The target is an archaeal Roadblock/LC7 domain protein, possibly one domain of a longer chain. Its site spans an exposed strand edge, the neighboring helices and the N-terminal segment. Structures and outcomes are computed rather than measured, so every effect on binding is a prediction.

Target sequence: MARTLEDLTNEAVREGGVFAVLYFDMHSQDVEKLKQISTEFVGRMTGEPGVLYAQGEIEEPIKGADGVYSTNAEVHVLTQTLTSLMGVAMRYGPIGVEILRPDNHLKLSLGEAHDLLLLVSQNSFEFSRFVINKIASPEDKQKFQKDSERRAEMGKKLLERKEKTEASK

Starting binder sequence: MWVQAINLENGIQVIIDGDKLIAMKKNVEEIKKIEKDGKKILYVKTKSGIELEIPIDKDFLKLLK

This is the structural model for those sequences.
């Protein structure tokens, strides 16, 4: 008995999945490279953890006044969890995100909310590290190292506080 | 351009560009184009017996909103 994508989507959303549209701008000085990226990224996105399918409507590239080619994409994606959708959004950098299903409410356990916040923190730190390693002066790299040490010390303090809280329960 | 990428059970992935099949895994037993109520559908059956109907046009997006 064949199931439709609609059946798959309904089942996934019922089990805590998210159906969303992601909006992308893509640019390249090389139109053939832009077309290649456009074809590949929907398939690549679908290979990310917790992605069930993705459907991309990708506009024909337009050459701008500066000679840079641009295109837009609208990608509908079905993920098993909100955390999976967030991971996709962080990795691929859409200019907009709209959750289409569930309609009114998304239920999150405290564990899921914690996972989302941790993912945000990790991504923010990794981005700062990438920028520093690529473009920073020696002074800026030393400053980043001091900030990283403070972040680690704060994480240690938060862990110690959490352990005390769990121990008093 | 209209690109669809669907993960099937056991790591089977189907990639469709418009009405053209671009890629699939060796675990697909049958794939064919069919038409229901004037709409184009891609039917996929895996060797494990999973059957899926995938719309080939954009009307699917309207049904999910």

The 65-residue minibinder pairs its first strand with target Leu52 to Ile58 and its sixth strand with the target's N-terminus, while its helix lies against the target's sheet and first helix. Each mutant is compared with the template, the best design so far.

## Mutant 1: position 52

Mutating binder Leu52 to Glu weakens predicted binding. In the sixth strand, the leucine rests against target Arg3 and Leu5, whereas the mutant cannot be placed reliably. A carboxylate probably suits the nonpolar surface of target Leu5 poorly, even with an arginine nearby.

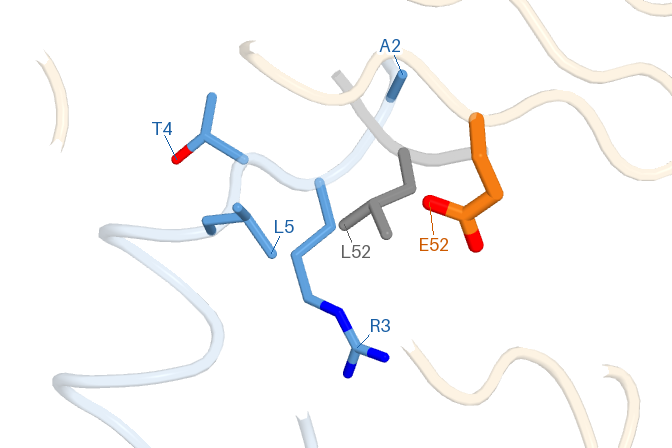
Leu52 to Glu near target Arg3 and Leu5, with the old side chain in gray, the new one in orange and target residues in blue. Dashes in these pictures mark polar contacts in a single prediction; the text goes by what most predictions agree on, which may be fewer bonds.

## Mutant 2: position 3

Binder Val3 to Ile is expected to help. Both first-strand residues touch target Val42 and form a backbone hydrogen bond with target Gly56. Isoleucine keeps the strand-favoring branched shape, and its extra carbon may fill the space beside the target helix better. Ile3 enters the template.

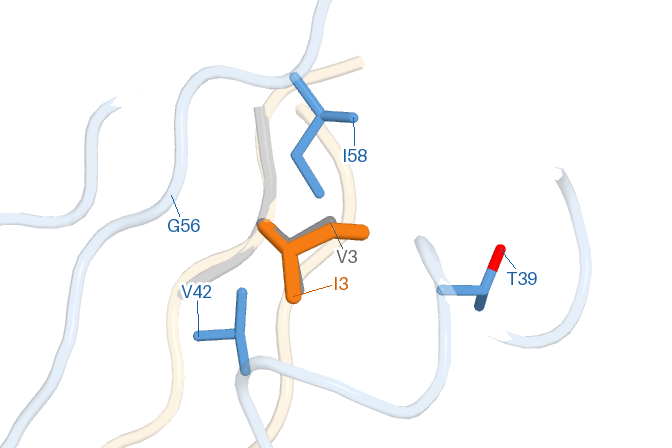
Val3 to Ile, with target Thr39, Val42, Gly56 and Ile58.

## Mutant 3: position 2

With binder Trp2 to Arg, predicted binding is weaker. The first-strand tryptophan covers target Gly56 and Glu57, but arginine touches only Glu57. Nearby contacts shift, and binder Asn7 loses its hydrogen bond to the target Thr46 backbone. A flat ring seems to suit the exposed glycine better than a flexible, charged chain.

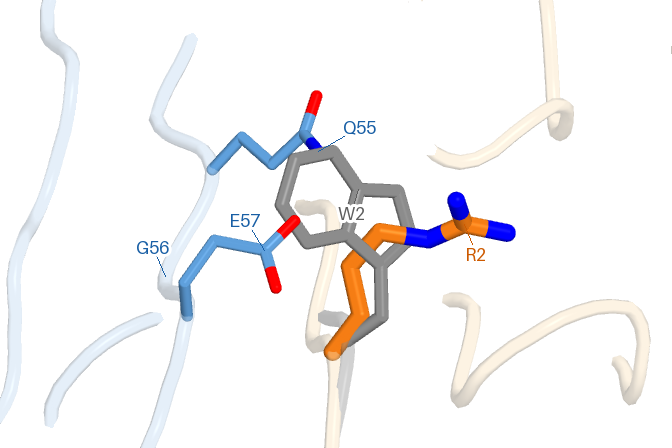
Trp2 to Arg beside target Gln55, Gly56 and Glu57.

## Mutant 4: position 5

Binder Ala5 to Gln is expected to hurt severely. The alanine sits against target Val42 and Thr46 while its backbone pairs with target Ala54. No dependable complex emerges with glutamine, suggesting that this first-strand position has little room for a long polar side chain.

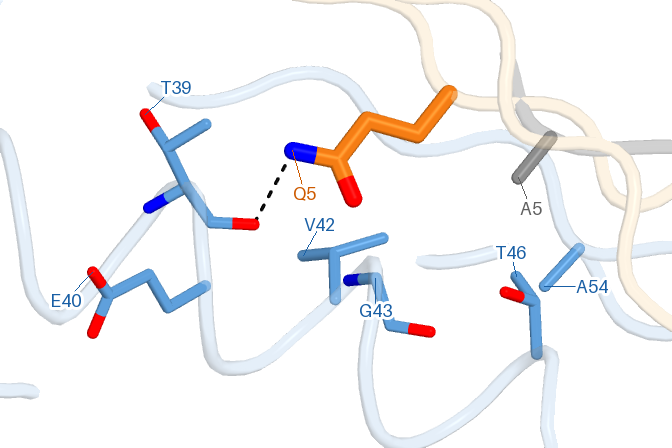
Ala5 to Gln among target Val42, Gly43, Thr46 and Ala54.

## Mutant 5: position 3

Changing binder Ile3 to Ala makes predicted binding much weaker. Isoleucine contacts target Val42 and pairs with target Gly56; with alanine, the binder's placement becomes uncertain. The order of isoleucine, valine and then alanine suggests that nonpolar bulk supports this strand pairing.

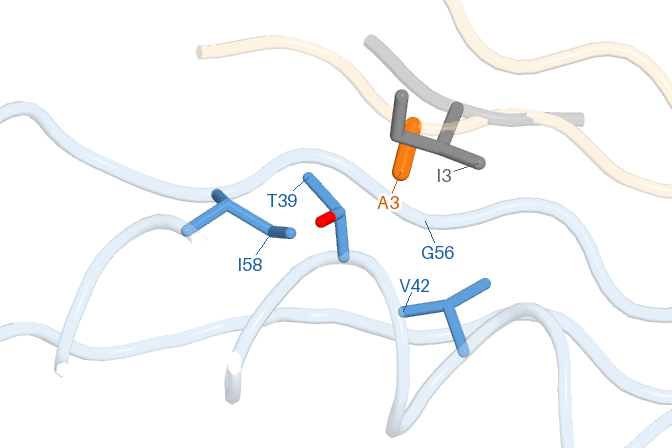
Ile3 to Ala, with target Thr39, Val42, Gly56 and Ile58.

## Mutant 6: position 2

Predicted binding falls sharply when binder Trp2 is mutated to Lys. The ring lies over target Gly56 and Glu57, and the lysine mutant has no well-defined binding mode. As with arginine, a positive charge near the glutamate apparently cannot replace broad aromatic contact.

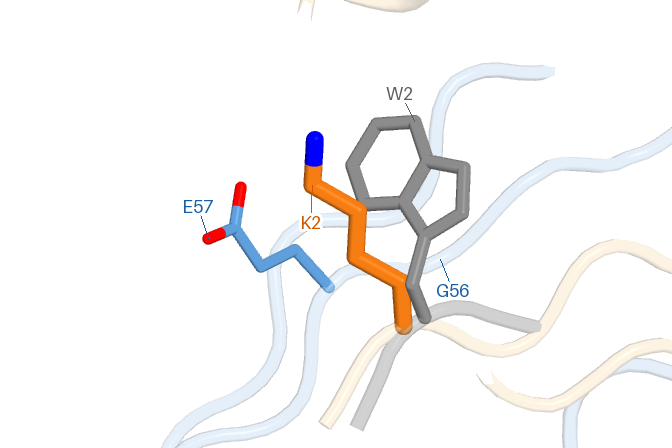
Trp2 to Lys beside target Gly56 and Glu57.

## Mutant 7: positions 1 and 53

Together, binder Met1 to Glu and Glu53 to Ala are expected to hurt. At the tip of the first strand, glutamate keeps the backbone bond to target Ile58 but loses methionine's packing against target Thr39 and Ile58. In the sixth strand, alanine retains contacts with target Arg3 and Thr4 but not Ala2. Either loss could matter, and new binder contacts with target Thr46 do not appear to compensate.

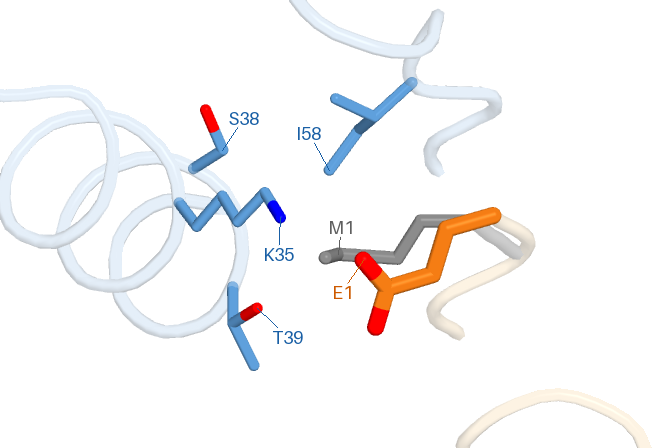
Met1 to Glu near target Lys35, Thr39 and Ile58.

## Mutant 8: position 4

Binder Gln4 to Leu gives far weaker predicted binding. This first-strand glutamine lies against target Gln55 and hydrogen-bonds to it. Leucine's side chain cannot make that bond, which may explain why the mutant finds no convincing position on the target.

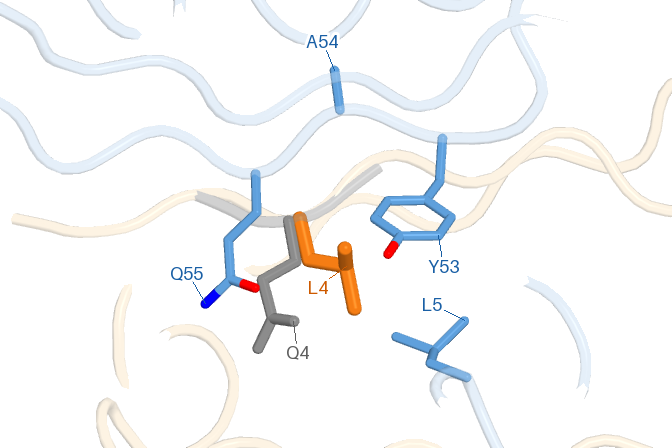
Gln4 to Leu, with target Leu5, Tyr53 and Gln55.

## Mutant 9: positions 4 and 64

Predicted binding is weaker with binder Gln4 to Ser and Leu64 to Tyr. Serine preserves the hydrogen bond to target Gln55, and tyrosine, in the binder helix, touches target Phe19 as leucine does. Binder Lys65 loses contact with target Leu100, while binder Ile3 and Gln13 gain contacts. The larger ring may disturb the helix end, but neither mutation can be singled out.

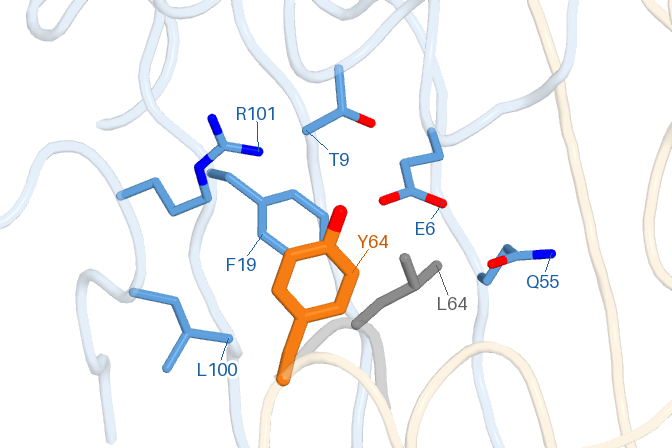
Leu64 to Tyr near target Thr9, Phe19 and Leu100.

## Mutant 10: position 2

Mutating binder Trp2 to Ile is expected to hurt greatly. The tryptophan spans target Gly56 and Glu57, whereas the isoleucine mutant yields no trustworthy arrangement. Hydrophobicity alone thus seems insufficient, and the ring's size and flatness probably matter.

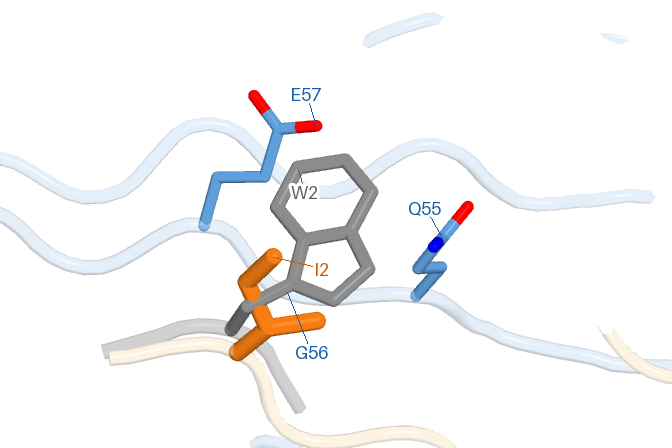
Trp2 to Ile beside target Gln55, Gly56 and Glu57.

## Mutant 11: positions 1 and 54

Combining binder Met1 to Phe with Ile54 to Pro greatly weakens predicted binding. Methionine contacts target Thr39 and Ile58, while the isoleucine only grazes target Leu5; the mutant's contacts cannot be assigned reliably. Proline lacks a backbone NH and could distort the sixth strand, or phenylalanine could fit poorly. The two effects are not separated.

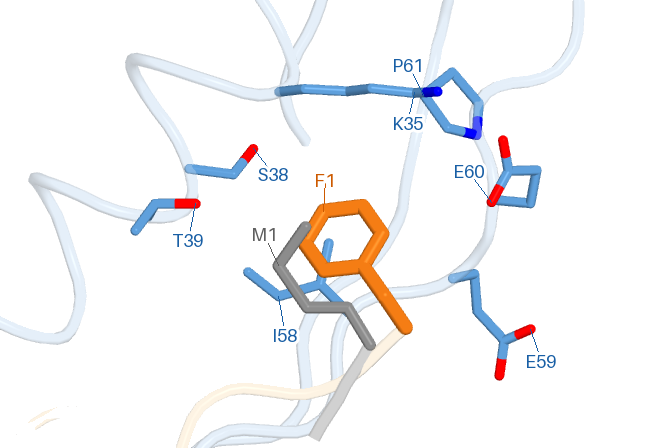
Met1 to Phe near target Lys35, Thr39 and Ile58.

## Mutant 12: position 56

Predicted binding is stronger with binder Ile56 to Leu. Neither residue makes lasting contact with the target from this loop. Binder Leu64 gains contact with target Thr9, and binder Met1 loses target Thr39. The loop may seat the following helix differently, although the contacts do not establish a cause. Leu56 is carried forward.

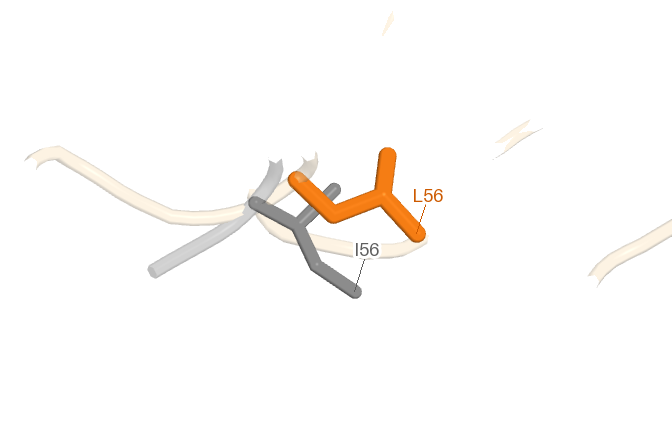
Ile56 to Leu, with no target residue close enough to be drawn.

## Mutant 13: position 2

On the updated template, binder Trp2 to Arg is expected to hurt badly. Tryptophan here spans target Gln55, Gly56 and Glu57, while arginine reaches only Glu57. Binder Lys58 also stops packing against that glutamate. The result again suggests a need for broad coverage of the strand.

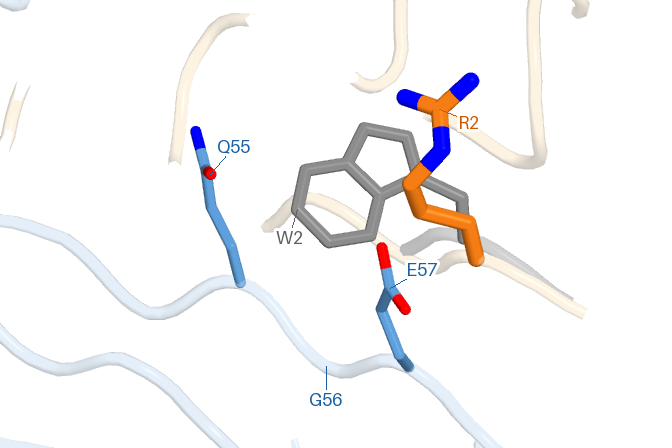
Trp2 to Arg alongside target Gln55, Gly56 and Glu57.

## Mutant 14: position 4

Binder Gln4 to Leu on this template makes predicted binding much weaker. Leucine still touches target Gln55 but loses the hydrogen bond. Binder Trp2 leaves target Gly56, and binder Leu52 and Phe60 leave target Leu5. The binder helix gains other contacts but brings its Asp59 near the like-charged target Glu57. The polar pairing may therefore help align the wider interface.

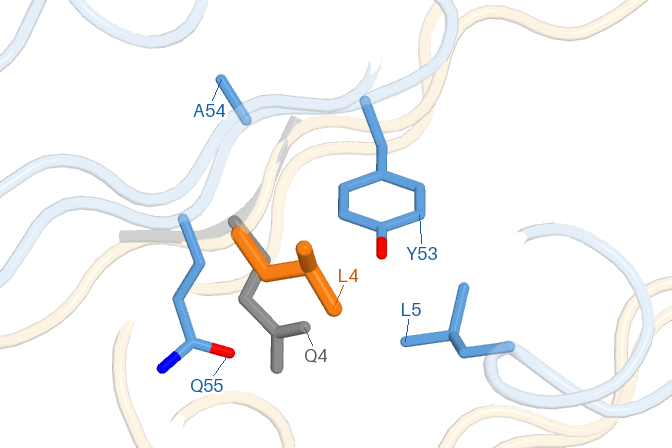
Gln4 to Leu near target Leu5, Tyr53 and Gln55.

## Mutant 15: positions 1 and 6

The pairing of binder Met1 to Arg and Ile6 to Leu lowers predicted binding. Arginine keeps the backbone bond to target Ile58 but trades packing there for contact and a hydrogen bond with target Thr39. Leucine retains isoleucine's contacts with target Leu5 and Tyr53, and binder Gln13 gains a bond to the target Gly43 backbone. Lost nonpolar contact or leucine's lower strand preference could be responsible.

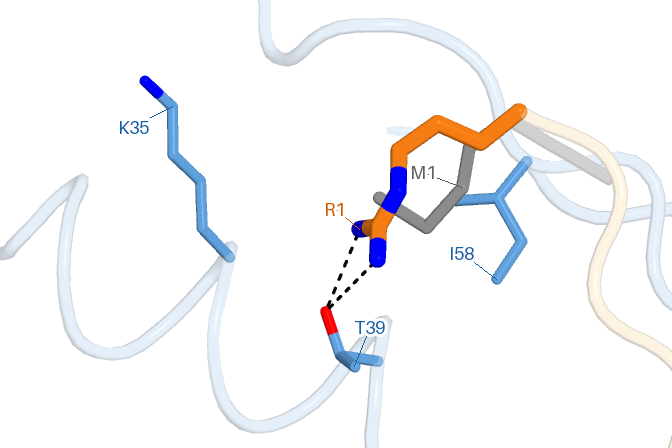
Met1 to Arg, with target Lys35, Thr39 and Ile58.

## Mutant 16: positions 25 and 63

Binder Lys25 to Asp and Leu63 to Lys are together expected to help. Loop position 25 has no persistent target contact, and helix position 63 only brushes target Glu6, before and after. Binder Asn7, Leu52 and Lys65 gain contacts with target Leu52, Leu8 and His76, respectively. Lysine may complement the nearby glutamate, but no salt bridge appears and neither mutation is isolated. Both are retained.

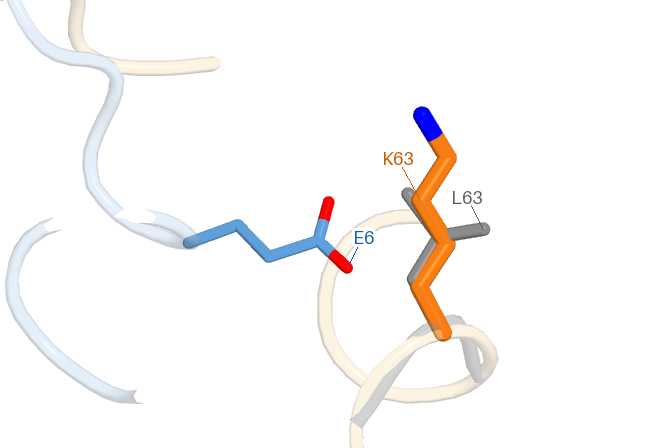
Leu63 to Lys near target Glu6.

## Design and site requirements

The best design is mutant 16, which carries Val3 to Ile, Lys25 to Asp, Ile56 to Leu and Leu63 to Lys. Its predicted binding is much stronger than that of the starting binder, and its interface is modeled with confidence.

Final binder sequence: MWIQAINLENGIQVIIDGDKLIAMDKNVEEIKKIEKDGKKILYVKTKSGIELEIPLDKDFLKKLK

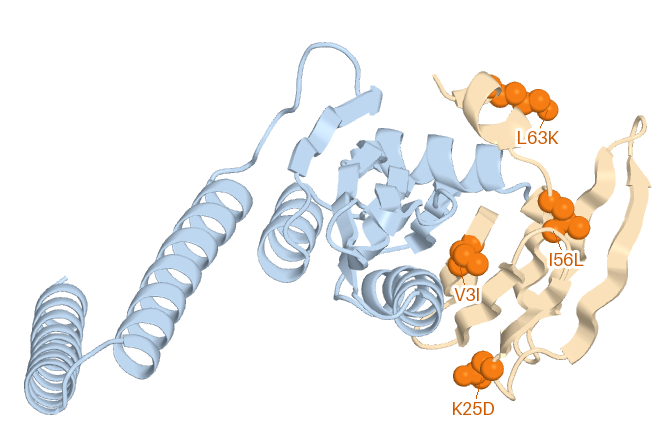
The final complex, with the target in pale blue, the binder in pale orange and side chains that differ from the start as orange spheres.

The predictions favor a binder strand paired with target Leu52 to Ile58. Along it, they prefer tryptophan at position 2 over target Gln55 to Glu57, isoleucine at 3 against target Thr39 and Val42, a hydrogen-bonding residue at 4 for target Gln55, and a small residue at 5 beside target Val42 and Thr46. Methionine at 1 appears suitable, although its replacements occur only in double mutants.

Beyond that strand, the models favor nonpolar binder Leu52 against target Leu5 and Leu8. Binder Phe60, Leu61 and Leu64 add nonpolar contacts, and binder Lys58 forms a salt bridge with target Glu57, though their individual contributions are untested. Peripheral positions such as binder Leu56 can also improve predicted binding. The predictions argue against a charged or aliphatic residue at binder position 2, a small one at 3, a nonpolar one at 4, a long polar one at 5 and an acidic one at 52.